# Antibody Fv variants against a HIRAN domain-containing protein

The target is a HIRAN domain-containing protein from Bacillota.

Target sequence: MTKTTKSRLMTIANKLVGKGYNRRTAMLKAWVIAKAERLSVRIAGTSFNRRQSVLKAMESKPAVLKLKHESTNAADRNAVSLWAFPEGAKGFYRIGYLPKAVAYVIAPLLDKGETLSLDRLNIIDTNTAGFKLGARLMLAV

Starting Fv, with heavy (HC) and light (LC) chains each numbered sequentially: VH: QITLKESGPTLVKPTQTLTLTCTFSGFSLNKADIGVSWIRQPPGKALEWLASIYWYDMKLYNPSLKSRLTVTKDTSKNQVVLTMTNMDPVDTATYYCARNLDNFFDYWGQGTLVTVSS VL: DIQMTQSPSSLSTSVGDRVTITCRASQDIDDFLAWYQQKPGKAPKLLIYDADILHSGVASRFSGSGSGTDFTFTISSLQPEDVATYFCQQGLSSVPTFGQGTKLEIK

Predicted complex (target, then binder):
Amino acid sequence: MTKTTKSRLMTIANKLVGKGYNRRTAMLKAWVIAKAERLSVRIAGTSFNRRQSVLKAMESKPAVLKLKHESTNAADRNAVSLWAFPEGAKGFYRIGYLPKAVAYVIAPLLDKGETLSLDRLNIIDTNTAGFKLGARLMLAV
Amino acid sequence: QITLKESGPTLVKPTQTLTLTCTFSGFSLNKADIGVSWIRQPPGKALEWLASIYWYDMKLYNPSLKSRLTVTKDTSKNQVVLTMTNMDPVDTATYYCARNLDNFFDYWGQGTLVTVSS
Amino acid sequence: DIQMTQSPSSLSTSVGDRVTITCRASQDIDDFLAWYQQKPGKAPKLLIYDADILHSGVASRFSGSGSGTDFTFTISSLQPEDVATYFCQQGLSSVPTFGQGTKLEIK
């Protein structure tokens, strides 16, 4: 992120805080407005067995990635799921969700049909000593 | 403006190998969710997906044709190449390349009719 | 492979009429469904993806709905330039598959 882009981001975020947004939400909205390069987010909900199997496959294989707004999700109307289609798999599998604060700003963009850049998914190997796999998604608006 | 164009022979004899090149502009294979796919349509029949290739060289093939298909790319030239071996008259079709966005095909080339006959 | 079955196979109606075409998947495809328009001698054109999202530059008279196995494509008021074959496509599985098409004509 360039010095000029970082400065513009902070200016927009500070204005949003002044309008009553909390700092985390303000920074995410500013990131969307400024169209800053890439944002790395930790994917939630990866601990389920089926998702763990997909994540394990992705440690050694590329995958196609897709975000979907799950507008009918009773727990969160802004829920945004991440789907992965690893090489050799039978298709797309839901592997987790964006964090709620990120989903809040991303779901409207998906509804408008905007295509986000999903550059890569980094698998966090926490399976040493029995910890489960996690993932971080690199995305840009 | 996104465009794709198929090039290659329009007449092929049975048992020969077909090689088609897709040249595209207005986008690059530089995002995880973007690829280029080959789809064919026999005269008067439904579309049939053949193969896809993505930025990180992930390749997928229609299982019924997998032994006959090879897809490669040259990202510096914005080209994707399909090779299909052992052509047969039943393979006569219009062959399209298309941009693949999340396993949907949002921009298509004009297509090239390939006739397989003696 | 996931089979896609369209209904009807052909349709003849008048300018201004509402047109409805259905698509059924042989198994649950969530909302991984696209609709295409193909005019004679031309390449397909994407109209709708993810069941109900209008592709850029597509007229608002086109719409889609559904999830799971049953999907509907609608033209709210048929125009003369809408004469074409329309078909659906599932994008969930590793083998994308297409419906057989619905030929739309004007009376």

All structures and binding effects described here are computational predictions, and none comes from experimental measurement.

## CDR-H1, CDR-H3 and the target strands

The first mutant, HC D33N, is far superior to the starting design by the score. In CDR-H1, the aspartate only grazes target V64, L65, L116 and L118. The asparagine rests against target L65 and hydrogen-bonds to its backbone, while HC M58 loses its contact with target P62. A neutral amide probably suits this patch because it can donate a hydrogen bond and avoids placing a charge among hydrophobic side chains. This mutant becomes the parent sequence.

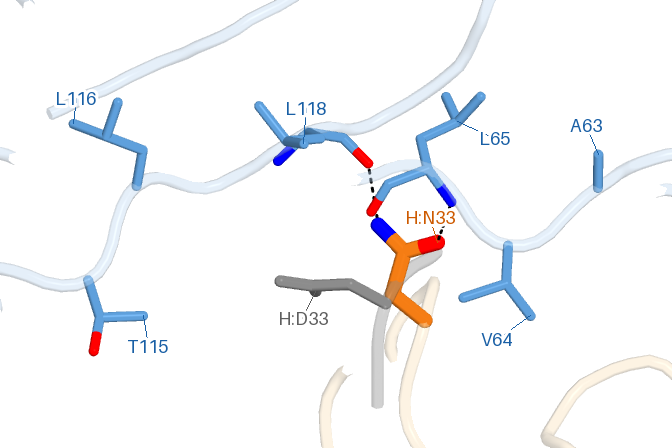
HC D33N, with the old side chain in gray, the new one in orange, and target residues including V64, L65, L116 and L118 in blue. Dashes in these pictures mark polar contacts in a single prediction; the text counts only contacts that most of the models share.

HC N33G, at the same position, is inferior to the parent sequence by the score. Glycine keeps no stable contact with the target, so both the packing and the hydrogen bond at target L65 disappear. This suggests that asparagine contributes something of its own beyond removing a charge. HC N33 stays.

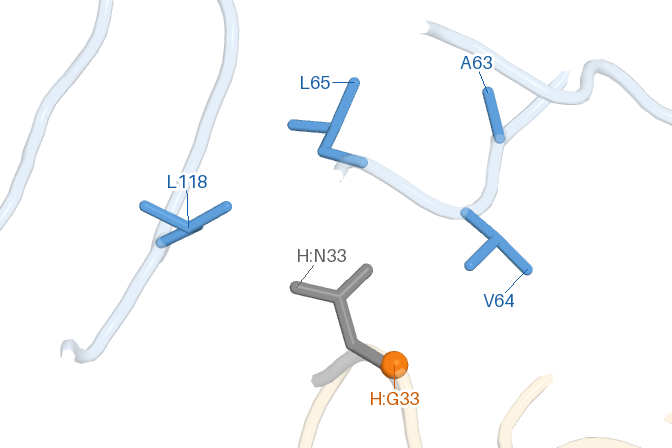
HC N33G beside target A63, V64, L65 and L118.

The score rates HC A32L/N103L superior to the parent sequence. In CDR-H1, A32 only just reaches target L118 and D119, whereas leucine lies against target L65, D119 and R120 and forms a backbone-to-backbone hydrogen bond with L118. In CDR-H3, the faint contact of N103 with target F92 gives way to leucine packing against both F85 and F92.

Nearby, HC K31 gains a contact with target S117 and a salt bridge to D119. HC N33 exchanges its hydrogen bond to target L65 for packing against L118, and LC D30 loses its contact with target W83. Both leucines plausibly fill underused space, but their contributions cannot be separated. Both enter the parent sequence.

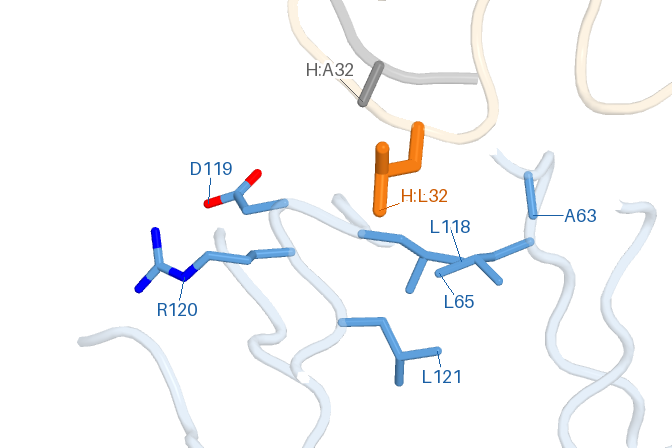
HC A32L among target residues including L65, L118, D119 and R120.

Combining HC L103F with LC S93G gives a mutant that is far inferior by the score. The phenylalanine retains the leucine's contacts with target F85 and F92 and adds V64. In CDR-L3, serine and glycine alike only brush target K90 and G91. The contacts alone do not explain so large a drop. The ring may be too bulky, or glycine may loosen its loop, and neither mutation is kept.

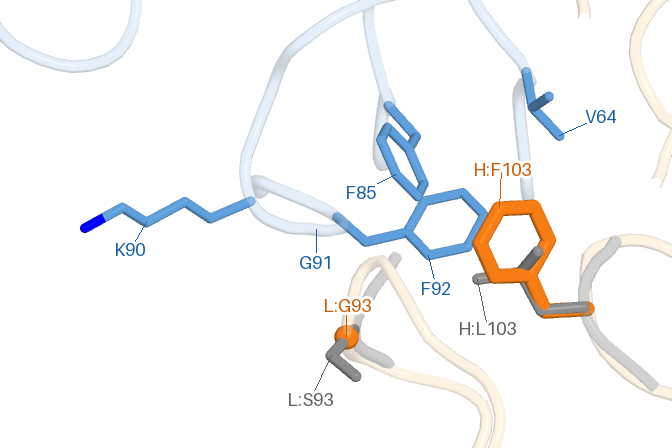
HC L103F and LC S93G with target V64, F85, K90, G91 and F92.

## The LC loops around target K66, K68 and F92

LC D50I/I53L, a pair in CDR-L2, is far inferior to the parent sequence by the score. LC D50 forms salt bridges with target K66 and K68, while isoleucine offers only packing against K66. At LC 53, leucine keeps the slight contacts with target L110 and D111 but not the one with G113. LC D30 gains a salt bridge to target K68, and LC D31 now packs against that lysine. Removing the acid beside the two lysines is a likely cost, although the mutation at LC 53 may share the responsibility. The pair is dropped.

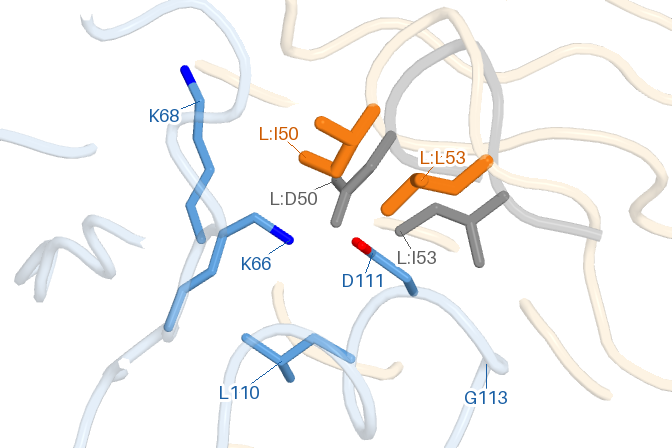
LC D50I/I53L with target K66, K68, L110, D111 and G113.

The single mutation LC I53Q is inferior by the score. Like isoleucine, glutamine sits at the very edge of the target's helical L110 and D111, but it no longer reaches G113. The framework residue LC Y49 also loses its hydrogen bond to the backbone of target G113. LC I53 may therefore help position this part of the interface despite making little contact itself, and it is retained.

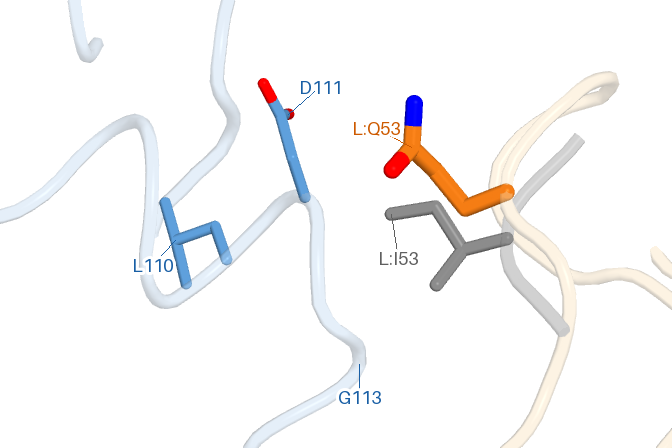
LC I53Q near target L110, D111 and G113.

With LC S93R, the score is about level with that of the parent sequence. Where serine skims target K90 and G91, arginine lies against K90 and Y93 and hydrogen-bonds to the backbone of F92. Its neighbour LC S94, however, stops packing against target K90. The added contacts bring no clear predicted benefit, perhaps because ordering a long, flexible side chain has its own cost. The parent sequence keeps serine.

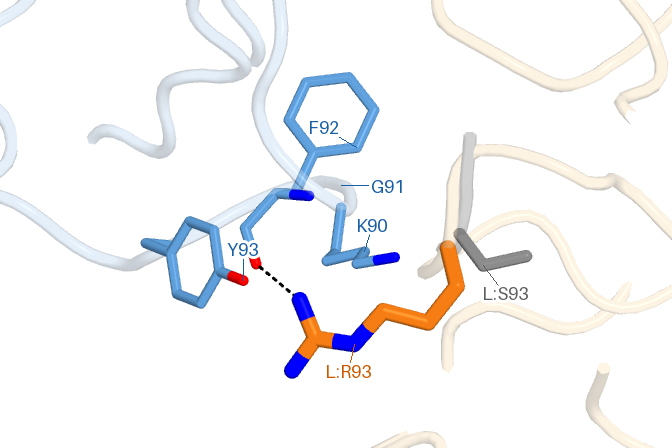
LC S93R alongside target K90, G91, F92 and Y93.

A mutant carrying HC Y56P and LC D50L ranks as inferior by the score. In CDR-H2, proline preserves the tyrosine's contact with target P62. Leucine at LC 50 gives up the salt bridges to target K66 and K68 and hardly contacts either lysine. This again fits a preference for an acid at LC 50, but proline could also constrain its loop unfavourably. Neither mutation is carried forward.

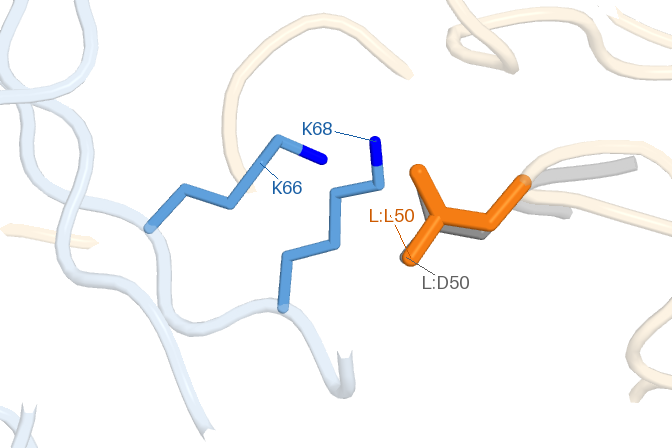
LC D50L facing target K66 and K68.

By the score, LC F32Y in CDR-L1 is far inferior to the parent sequence. The phenylalanine nestles among target K66, K68, W83 and F92, and tyrosine keeps all of these except W83. The changes spread further: LC L92 loses its backbone hydrogen bond with target F92, LC D50 its salt bridge to target K68, and HC D102 its packing against target F92.

A new contact between HC L32 and target L121 and a salt bridge from LC D30 to target K68 do not compensate. The site seems to have little room for an added hydroxyl, which may shift the ring and its neighbours. LC F32 remains.

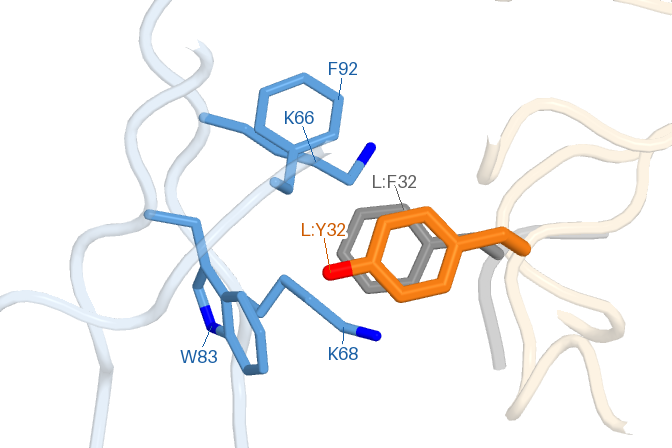
LC F32Y amid target K66, K68, W83 and F92.

## CDR-H2 and the CDR3 loops

HC W55A, in CDR-H2, is superior to the parent sequence by the score. The tryptophan makes only glancing contact with target D119, and alanine has no persistent target contact, so no new interaction accounts for the gain. One possibility is that removing a bulky, little-used ring lets the adjacent loops settle more easily. The mutation joins the parent sequence.

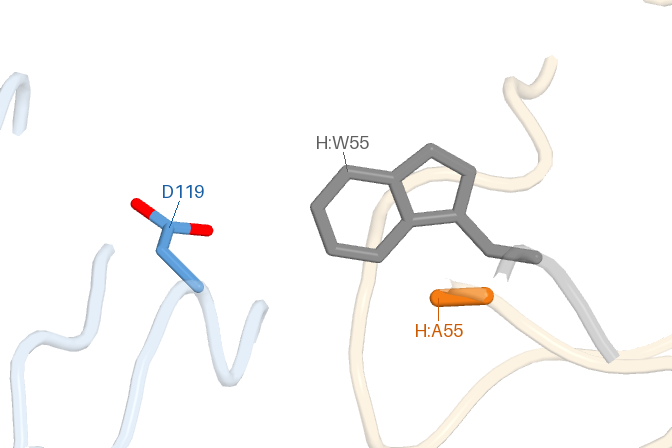
HC W55A and target D119.

The CDR-H3 mutant HC F104G comes out inferior by the score. Phenylalanine only grazes target K66, and glycine loses even that, although HC L101 gains packing against target T115. So little direct contact is lost that the cause may lie within the antibody, where the ring could support the loop and glycine could make it too mobile. HC F104 is kept.

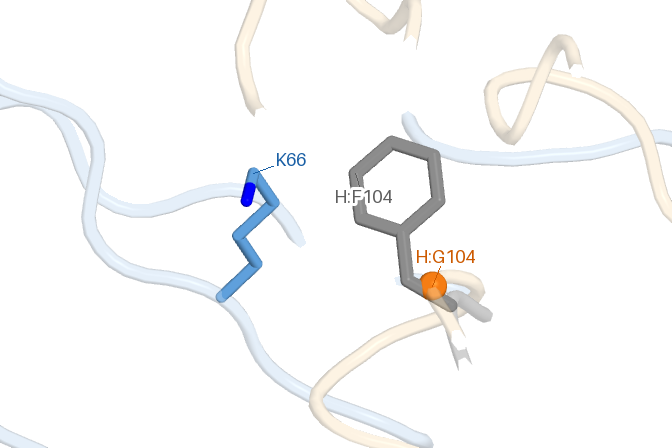
HC F104G and target K66.

The score places LC G91R, in CDR-L3, as inferior to the parent sequence. Glycine and arginine both make only marginal contact with target F92, but CDR-H3 rearranges its interactions. HC D102 trades its salt bridge to target K66 for a backbone hydrogen bond and stops packing against F92. HC L103 moves from target F85 to K66, and HC L101 picks up target T115. Arginine probably crowds the neighbouring HC loop while adding nothing at the target, and glycine stays.

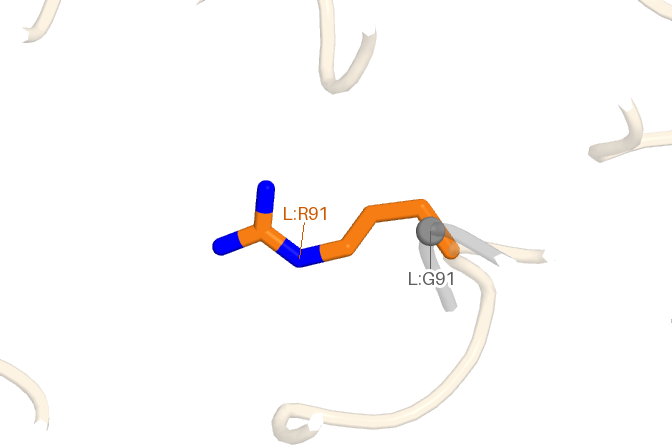
LC G91R, with no target residue close enough to be drawn.

LC S93R, now on the parent sequence that contains HC A55, leaves the score essentially unchanged. Serine's light touch on target K90 and G91 is again replaced by packing against K90 and Y93 and a hydrogen bond to the F92 backbone. Arginine thus appears tolerated in both backgrounds without improving predicted binding, and it is not adopted.

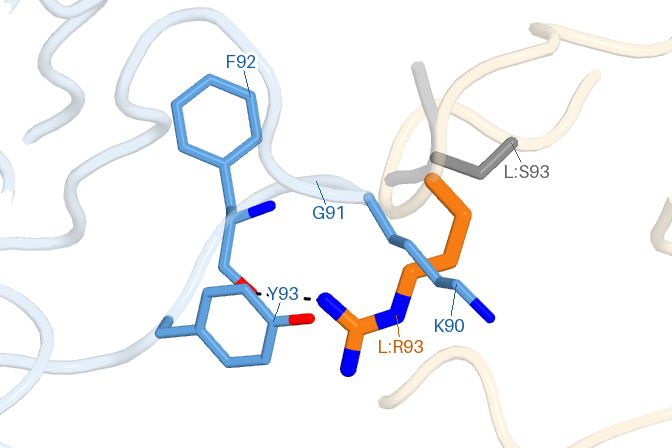
LC S93R next to target K90, G91, F92 and Y93.

HC D102G is roughly equal to the parent sequence by the score. The CDR-H3 aspartate packs against target K66 and F92 and forms a salt bridge with K66, whereas glycine merely brushes target V64 and F92. That salt bridge seems dispensable, possibly because LC D50 already pairs with the same lysine, or because stripping water from the aspartate offsets the attraction. The parent sequence retains HC D102.

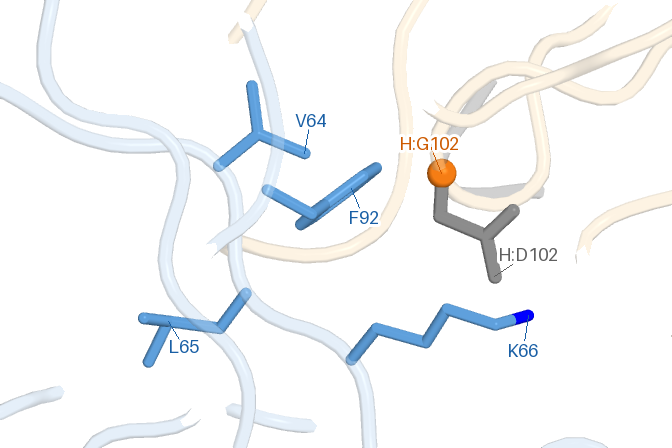
HC D102G with target V64, L65, K66 and F92.

For HC Y56V/L101Q, the result by the score is inferior. In this parent sequence, HC Y56 only skims target P62 and D119, and valine packs against P62. At HC 101 in CDR-H3, a faint leucine contact with target T115 becomes glutamine packing and a hydrogen bond. LC D30 also gains a salt bridge to target R94. These gains do not explain the decline, which cannot be assigned to either mutation alone. Both are discarded.

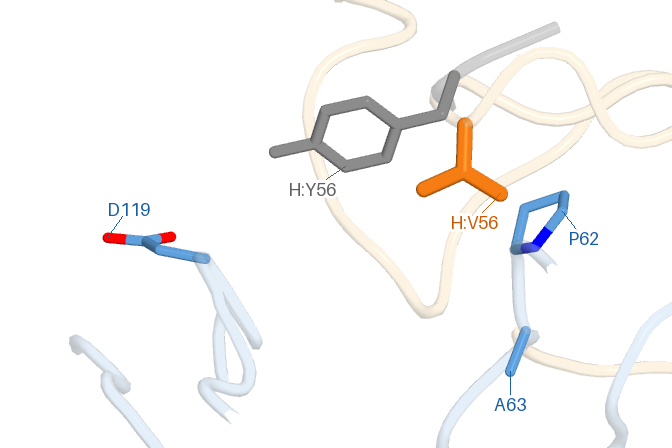
HC Y56V near target P62, A63 and D119.

## The whole interface

The best design overall carries HC A32L/D33N/W55A/N103L with an unchanged LC. It is far superior to the starting design by the score, and its interface is predicted with confidence.

Final sequence: VH: QITLKESGPTLVKPTQTLTLTCTFSGFSLNKLNIGVSWIRQPPGKALEWLASIYAYDMKLYNPSLKSRLTVTKDTSKNQVVLTMTNMDPVDTATYYCARNLDLFFDYWGQGTLVTVSS VL: DIQMTQSPSSLSTSVGDRVTITCRASQDIDDFLAWYQQKPGKAPKLLIYDADILHSGVASRFSGSGSGTDFTFTISSLQPEDVATYFCQQGLSSVPTFGQGTKLEIK

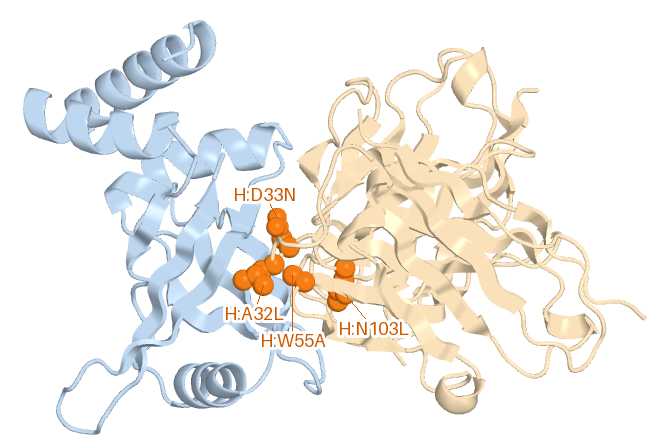
The whole final complex, with the target in pale blue, the binder in pale orange, and side chains that differ from the start as orange spheres.

Along the target strands bearing L65 and L118, the predictions favor hydrophobic packing combined with hydrogen bonds to the backbone. HC L32 supplies both. HC 33 does best with the neutral amide of asparagine, which in the final model bonds to the backbone of target L116 and L118. Beside them, HC K31 pairs with target D119.

Across target V64, W83, F85 and F92, the models favor hydrophobic side chains of fitting size, notably phenylalanine at LC 32 and, on the evidence of paired mutations, leucine at HC 103. HC Y54, M58 and L60 extend this packing, and LC L92 and S94 bond to the target backbone, although none of these is varied. Target K66 and K68 appear to suit acidic partners at LC 50 and the unvaried LC 31, while the acid at HC 102 seems optional.

Where direct contact is slight, the predictions favor small residues at HC 55 and LC 91, along with keeping HC F104 and LC I53. They argue against aspartate or glycine at HC 33, tyrosine at LC 32, arginine at LC 91 and, less certainly, a hydrophobic residue at LC 50. Extra contacts alone, as at LC 93, are not enough to improve predicted binding.